The target was a DUF6398 domain-containing protein from Bacteroides, of which the sequence used may represent a single domain. Its binding site spanned helices, loops and short strands, combining an aromatic and aliphatic surface with charged and polar patches.

Target sequence: MDKKQELKLREQKLIDFVSSFCKQKLNDEYEQLCIKMIRKLCRKRNCPFERGNLEIWAASIIYTIGNMNFLFDKSFEPYIHSREIHDFFGTKSSTIGAKSRVIRDLLNLAPYFDKDFSTSRMSVQNPYNKLVEVDGFLLNIESLPEEYQQMVKEARNRGEDIAFTTNK

Starting design, an 87-residue minibinder: MKKRKLYLDFDGIKMNIDIAQKGNFLFIQLFFKEIVDKDEMTDEKVSEIVKEIGKRLGLKVKSFVAFIPDNDGELEHLLLVVKIEEN

In silico complex, binder last:
Amino acid sequence: MDKKQELKLREQKLIDFVSSFCKQKLNDEYEQLCIKMIRKLCRKRNCPFERGNLEIWAASIIYTIGNMNFLFDKSFEPYIHSREIHDFFGTKSSTIGAKSRVIRDLLNLAPYFDKDFSTSRMSVQNPYNKLVEVDGFLLNIESLPEEYQQMVKEARNRGEDIAFTTNK
Amino acid sequence: MKKRKLYLDFDGIKMNIDIAQKGNFLFIQLFFKEIVDKDEMTDEKVSEIVKEIGKRLGLKVKSFVAFIPDNDGELEHLLLVVKIEEN
Repeated sequence: MDKKQELKLREQKLIDFVSSFCKQKLNDEYEQLCIKMIRKLCRKRNCPFERGNLEIWAASIIYTIGNMNFLFDKSFEPYIHSREIHDFFGTKSSTIGAKSRVIRDLLNLAPYFDKDFSTSRMSVQNPYNKLVEVDGFLLNIESLPEEYQQMVKEARNRGEDIAFTTNK
Repeated sequence: MKKRKLYLDFDGIKMNIDIAQKGNFLFIQLFFKEIVDKDEMTDEKVSEIVKEIGKRLGLKVKSFVAFIPDNDGELEHLLLVVKIEEN
């Protein structure tokens, strides 16, 4: 079996690992994003998963896509705790983080809003929509008094940008 | 969108930092090399780190918001939206 055939077998096994996790703990969209990432990595001259434990690579791929889409923040949907990944694959967070950095560097990924690896919900629930400006400073809407939260909600329902100023 | 990568050692906290700039906003993923206790990453310390990032980029930070993942008091990463001062 030549190296190209061996790499294709590893690619498929890696796909099977991410699919198993996404079917049990996430959804079809995350599964397809993970598969897309695996295929893109496999086309690189120095494909990172030519060697090493495929379960650790699977965990790292899911972690990478999760970070880009706020998967681990309770205020966003969908949400899972990052330990779901570690427990499923029997991995440690430090090992996953190191491999995630390899992936991010190799694919030159954007931190958020990546053209290839953003979920459909990211356009609706993006982190900027949870923020408002007060005297030109960014604040979390949830940290404001409830009457201001309601003002933001009403303005945005009308399609308006809203900012607050304490300057007369 | 302009992408940059930094490495920062802030008081022994080692971080790989991925940054995308769009207009007057920085979108930042901040990855800790070693897991950090969430209680040790105070708002004040995050503010100091964000200011150091701005300094390294030659940008003046106006404000920021951090999105802190739920991981039972252990931090692997932070997500930040930073507003910089206009040119």

All structures and binding outcomes here were computed, not measured. Each trial made one or more replacements in the parent, the best binder up to that point.

Trial 1 made N71Q in a binder loop, where the asparagine formed a backbone hydrogen bond with target H81. The variant was predicted to associate about as readily as the parent and was not kept. Glutamine only grazed target H81 and S82, suggesting that the original bond contributed little.

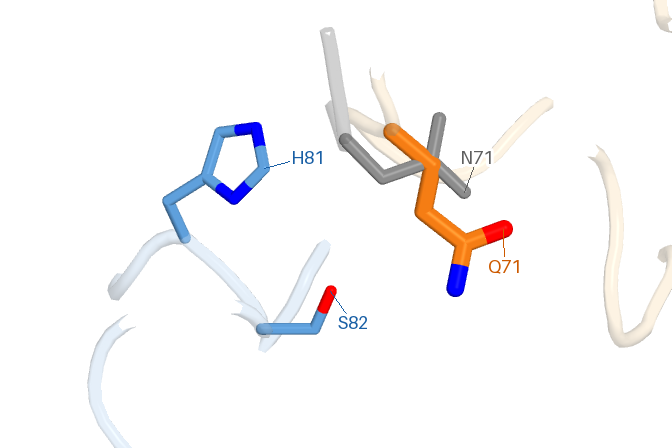
N71Q beside target H81 and S82, with the old side chain in gray, the new one in orange and target residues in blue. Throughout, dashed lines are the polar contacts of just the one model drawn; the discussion ignores those that don't recur across predictions.

Trial 2 made D18Y on the binder's second strand, where aspartate formed a salt bridge with target R104 but lay near the like-charged D105. The replacement was predicted to hold the target more tightly and was adopted. Tyrosine packed against target R104 and hydrogen-bonded to D105, although binder E76 lost its bond to target H86. Relief of charge repulsion, together with the new packing, probably outweighed the lost salt bridge.

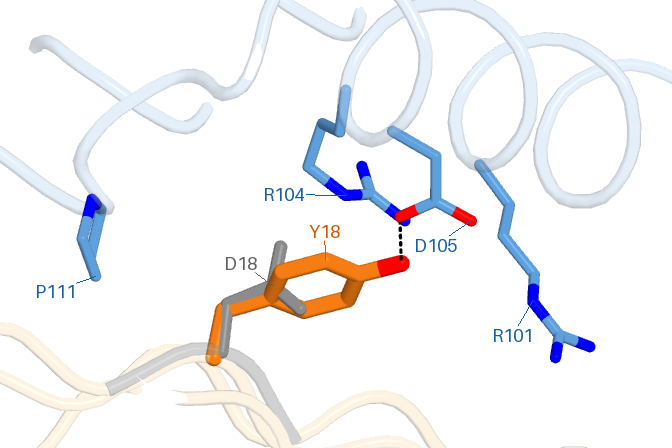
D18Y with target R101, R104, D105 and P111.

Trial 3 made F67M on the binder's fourth strand, where phenylalanine rested against target F70, F76, P127 and L131. Versus the parent, the variant was predicted to bind far worse and was discarded. No reliable pose emerged, but a flexible methionine may have matched this hydrophobic cluster less well than the flat phenyl ring.

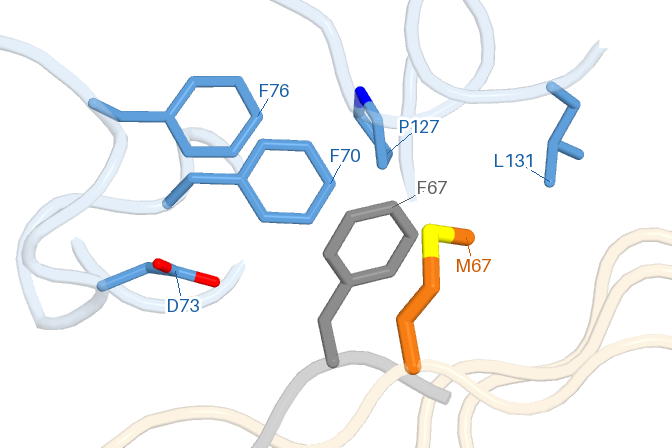
F67M with target F70, D73, F76, P127 and L131.

Trial 4 combined S63V+D72Y. Binder S63 lay against target F137, while binder D72 hydrogen-bonded to target H81 and formed a salt bridge with R83. Predicted association fell sharply, and the pair was dropped. The variant could not be placed with confidence. Removing the charge that paired with target R83 was a plausible cause, but the two replacements were not separated.

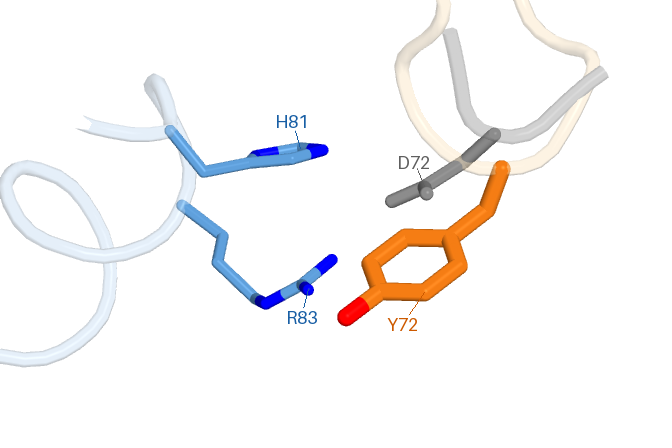
D72Y with target H81 and R83, the variant overlaid on the earlier design's pose.

Trial 5 made D70L at a binder loop residue that only brushed target F72 and H81. The target was predicted to be held far more weakly, so the parent stood. Leucine packed on target K74 and made a backbone hydrogen bond to H81, while binder D72 lost its bond to H81. These shifts hardly explained so large a decline; the aspartate may have supported the loop's shape.

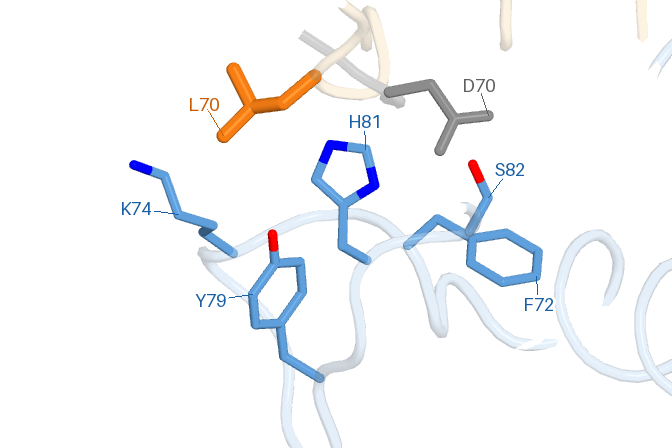
D70L with target F72, K74, Y79, H81 and S82.

Trial 6 made F67Y, adding a hydroxyl to the binder ring that contacted target F70, F76, P127 and L131. Predicted binding was far worse than the parent's, and the replacement was rejected. Tyrosine hydrogen-bonded to the backbone of target P127 but left L131, and binder V65 lost contact with target L138. Taken with the methionine result, this suggested a close fit specific to phenylalanine.

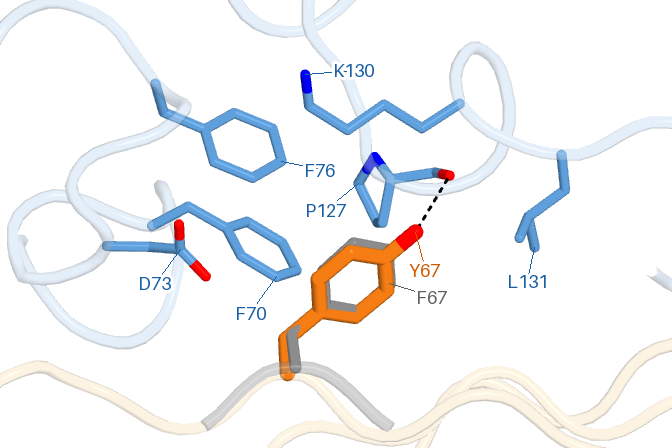
F67Y with target F70, D73, F76, P127, K130 and L131.

Trial 7 made K3L on the binder's first strand, where lysine hydrogen-bonded to the backbone of target N108 and packed on A110. The variant was expected to associate less readily and was not retained. Leucine preserved the packing but had no side-chain donor for the hydrogen bond, which likely accounted for the decline.

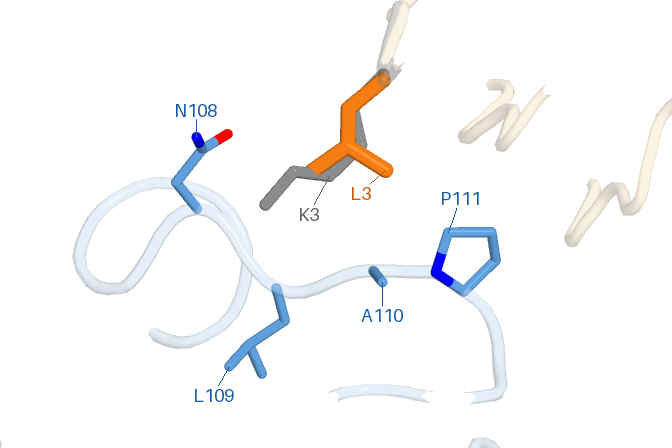
K3L with target N108, L109, A110 and P111.

Trial 8 made K3E, reversing the charge of the same binder lysine beside target N108 and A110. The modelled hold on the target was far weaker, and the lysine stayed. Glutamate also kept the A110 contact without the N108 bond. Elsewhere, binder N71 and H77 gained contacts, while binder F67 lost target L131. A negative charge near backbone carbonyls may explain why glutamate fared worse than leucine.

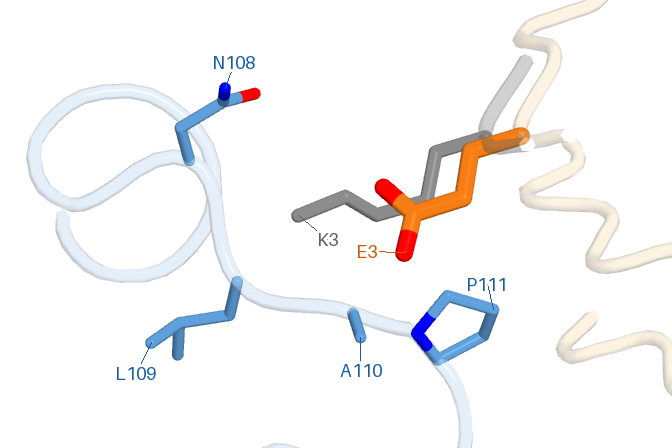
K3E with target N108, L109, A110 and P111.

Trial 9 combined A20V+L79D. Binder A20 touched target P111, and binder L79, on the fifth strand, packed on target F70 and Y112. Versus the parent, the pair was predicted to bind about equally well and was not carried forward. Valine reached target A110 as well as P111, and aspartate kept the leucine's partners. Binder Q29 moved its hydrogen bond from the backbone of target P111 to that of N67, while binder P69 and H77 lost contacts. Gains and losses may have cancelled.

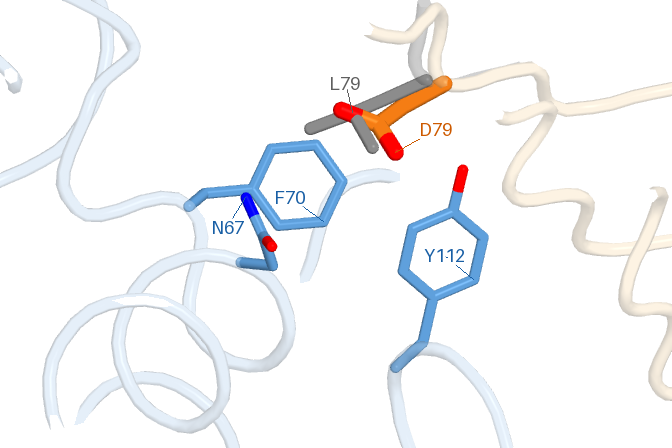
L79D, from the double variant, with target N67, F70 and Y112.

Trial 10 made L79D alone, again replacing the binder leucine against target F70 and Y112. This variant was predicted to associate more readily and became the parent. Aspartate retained both contacts, and binder Q29 again switched to target N67, while binder E76 and H77 lost hydrogen bonds. The contacts did not clearly explain the gain, though the position may suit a polar group. The comparison implied that A20V had offset the benefit in trial 9.

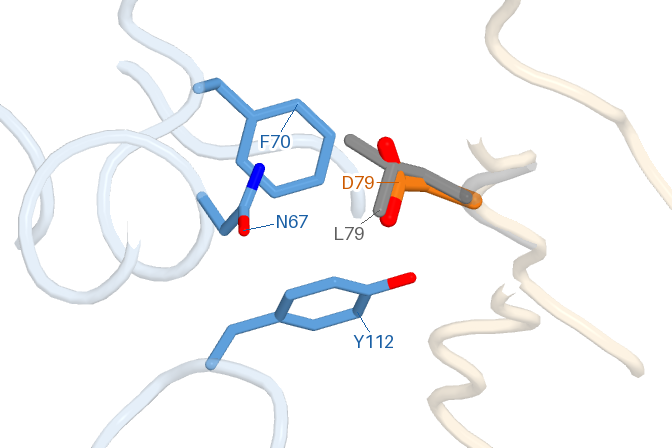
L79D with target N67, F70 and Y112.

Trial 11 combined F67V+E76L+V81A. Binder F67 contacted target F76, P127, K130 and L131, binder E76 hydrogen-bonded to target Y63, and binder V81 packed on target P127 and L131. The target was predicted to be held far more weakly, and the set was discarded. No dependable pose was obtained. Shrinking two side chains on the same hydrophobic patch probably left it underfilled, although no replacement could be blamed individually.

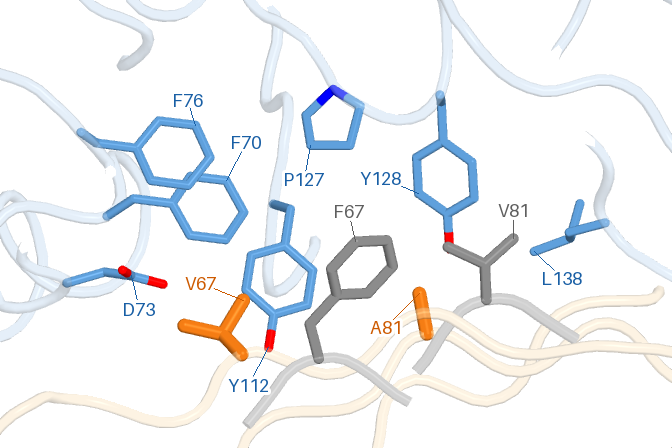
F67V and V81A with target F70, D73, F76, Y112, P127, Y128 and L138.

Trial 12 combined Q29M+K33D+D79Y. Binder Q29 bonded to the backbone of target N67 and packed on P111 and Y112. Binder K33 had no stable contact, and binder D79 lay against target F70 and Y112. Predicted binding was better than the parent's, and all three were adopted. Methionine packed on target N67 and P111, and the new aspartate grazed target R101. Tyrosine kept the contacts with target F70 and Y112 and took over the bond to the N67 backbone. A ring with a polar tip plausibly suited this mixed surface, but its contribution was not isolated.

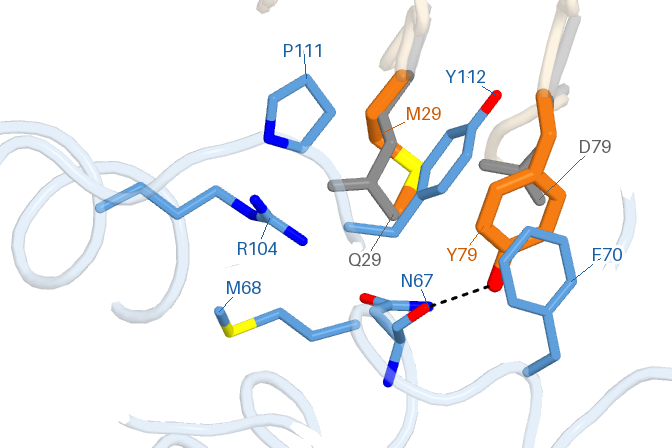
Q29M and D79Y with target N67, M68, F70, R104, P111 and Y112.

Trial 13 combined F31L+I35V. Binder F31, on the third strand, packed on target N67 and R104, whereas loop residue I35 had no persistent contact. The variant was predicted to associate more readily and became the parent. Leucine lay against target Y63 and R101, and valine barely reached target S93. Binder M29 now packed on target R104, and binder D33 formed a salt bridge with target R101. The smaller residue at position 31 may have let these neighbours settle, though I35V could also have contributed.

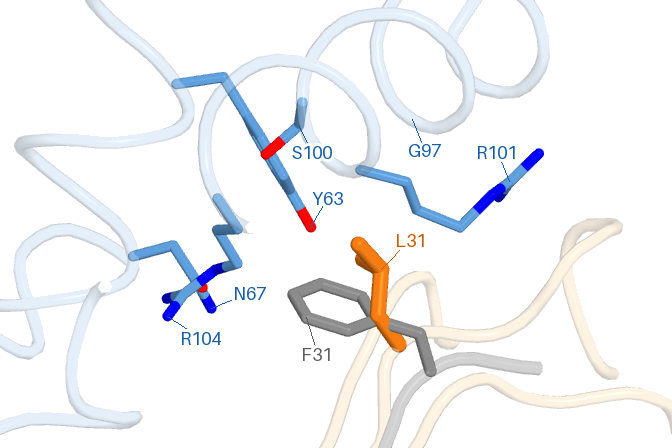
F31L with target Y63, N67, G97, S100, R101 and R104.

Trial 14 combined N71Y+K83L. Binder N71 rested on target H81, while binder K83 packed on target E133 and L138 and formed a salt bridge with E133. The predicted hold on the target weakened, and neither replacement was kept. Tyrosine shifted to target S82, leucine retained the packing without the salt bridge, and binder D72 lost its hydrogen bond to target H81. Either lost polar interaction could have been responsible.

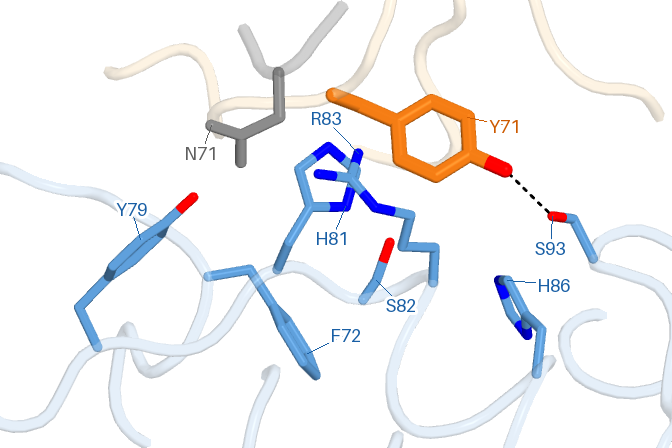
N71Y with target F72, Y79, H81, S82, R83, H86 and S93.

Trial 15 made D72G, removing the binder side chain that engaged target H81 and R83. Versus the parent, it was predicted to bind far worse and was rejected. Glycine scarcely touched target H81, and binder M1 and F67 lost contacts with target F113 and F76, respectively. New hydrogen bonds from binder D70 and E76 did not compensate. Consistent with trial 4, the aspartate appeared to anchor this loop, which glycine may also have loosened.

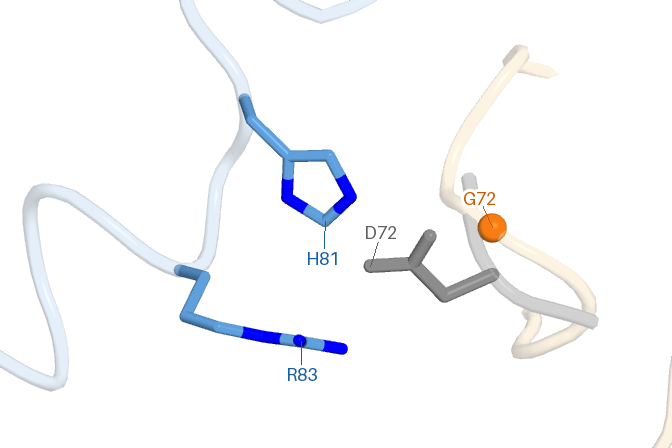
D72G with target H81 and R83.

The best design overall came from trial 13. It carried D18Y+Q29M+F31L+K33D+I35V+L79Y relative to the start and was predicted to bind far better, with a confidently modelled interface.

Final sequence: MKKRKLYLDFDGIKMNIYIAQKGNFLFIMLLFDEVVDKDEMTDEKVSEIVKEIGKRLGLKVKSFVAFIPDNDGELEHLYLVVKIEEN

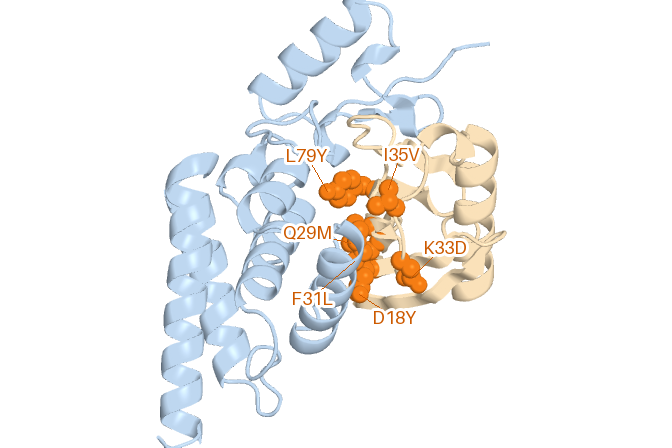
The final complex, with the target in pale blue, the binder in pale orange and side chains that differ from the start as orange spheres.

For this target, the predictions favored phenylalanine at binder position 67, flanked by V65 and V81 on the hydrophobic patch around target P127 and L131. They also favored aspartate at binder position 72 for target H81 and R83, aspartate at 70 in the same loop, and lysine at 3 for the backbone of target N108. Tyrosine at binder position 18 suited the adjacent opposite charges of target R104 and D105.

With less certainty, because they were changed in groups, the predictions supported binder Y79 against target N67, F70 and Y112, the nonpolar M29 and L31 beside it, D33 opposite target R101, and K83 opposite target E133. They argued against even conservative replacements of binder F67, against removing the acidic loop residues at 70 and 72, and against a nonpolar or, especially, an acidic side chain at position 3.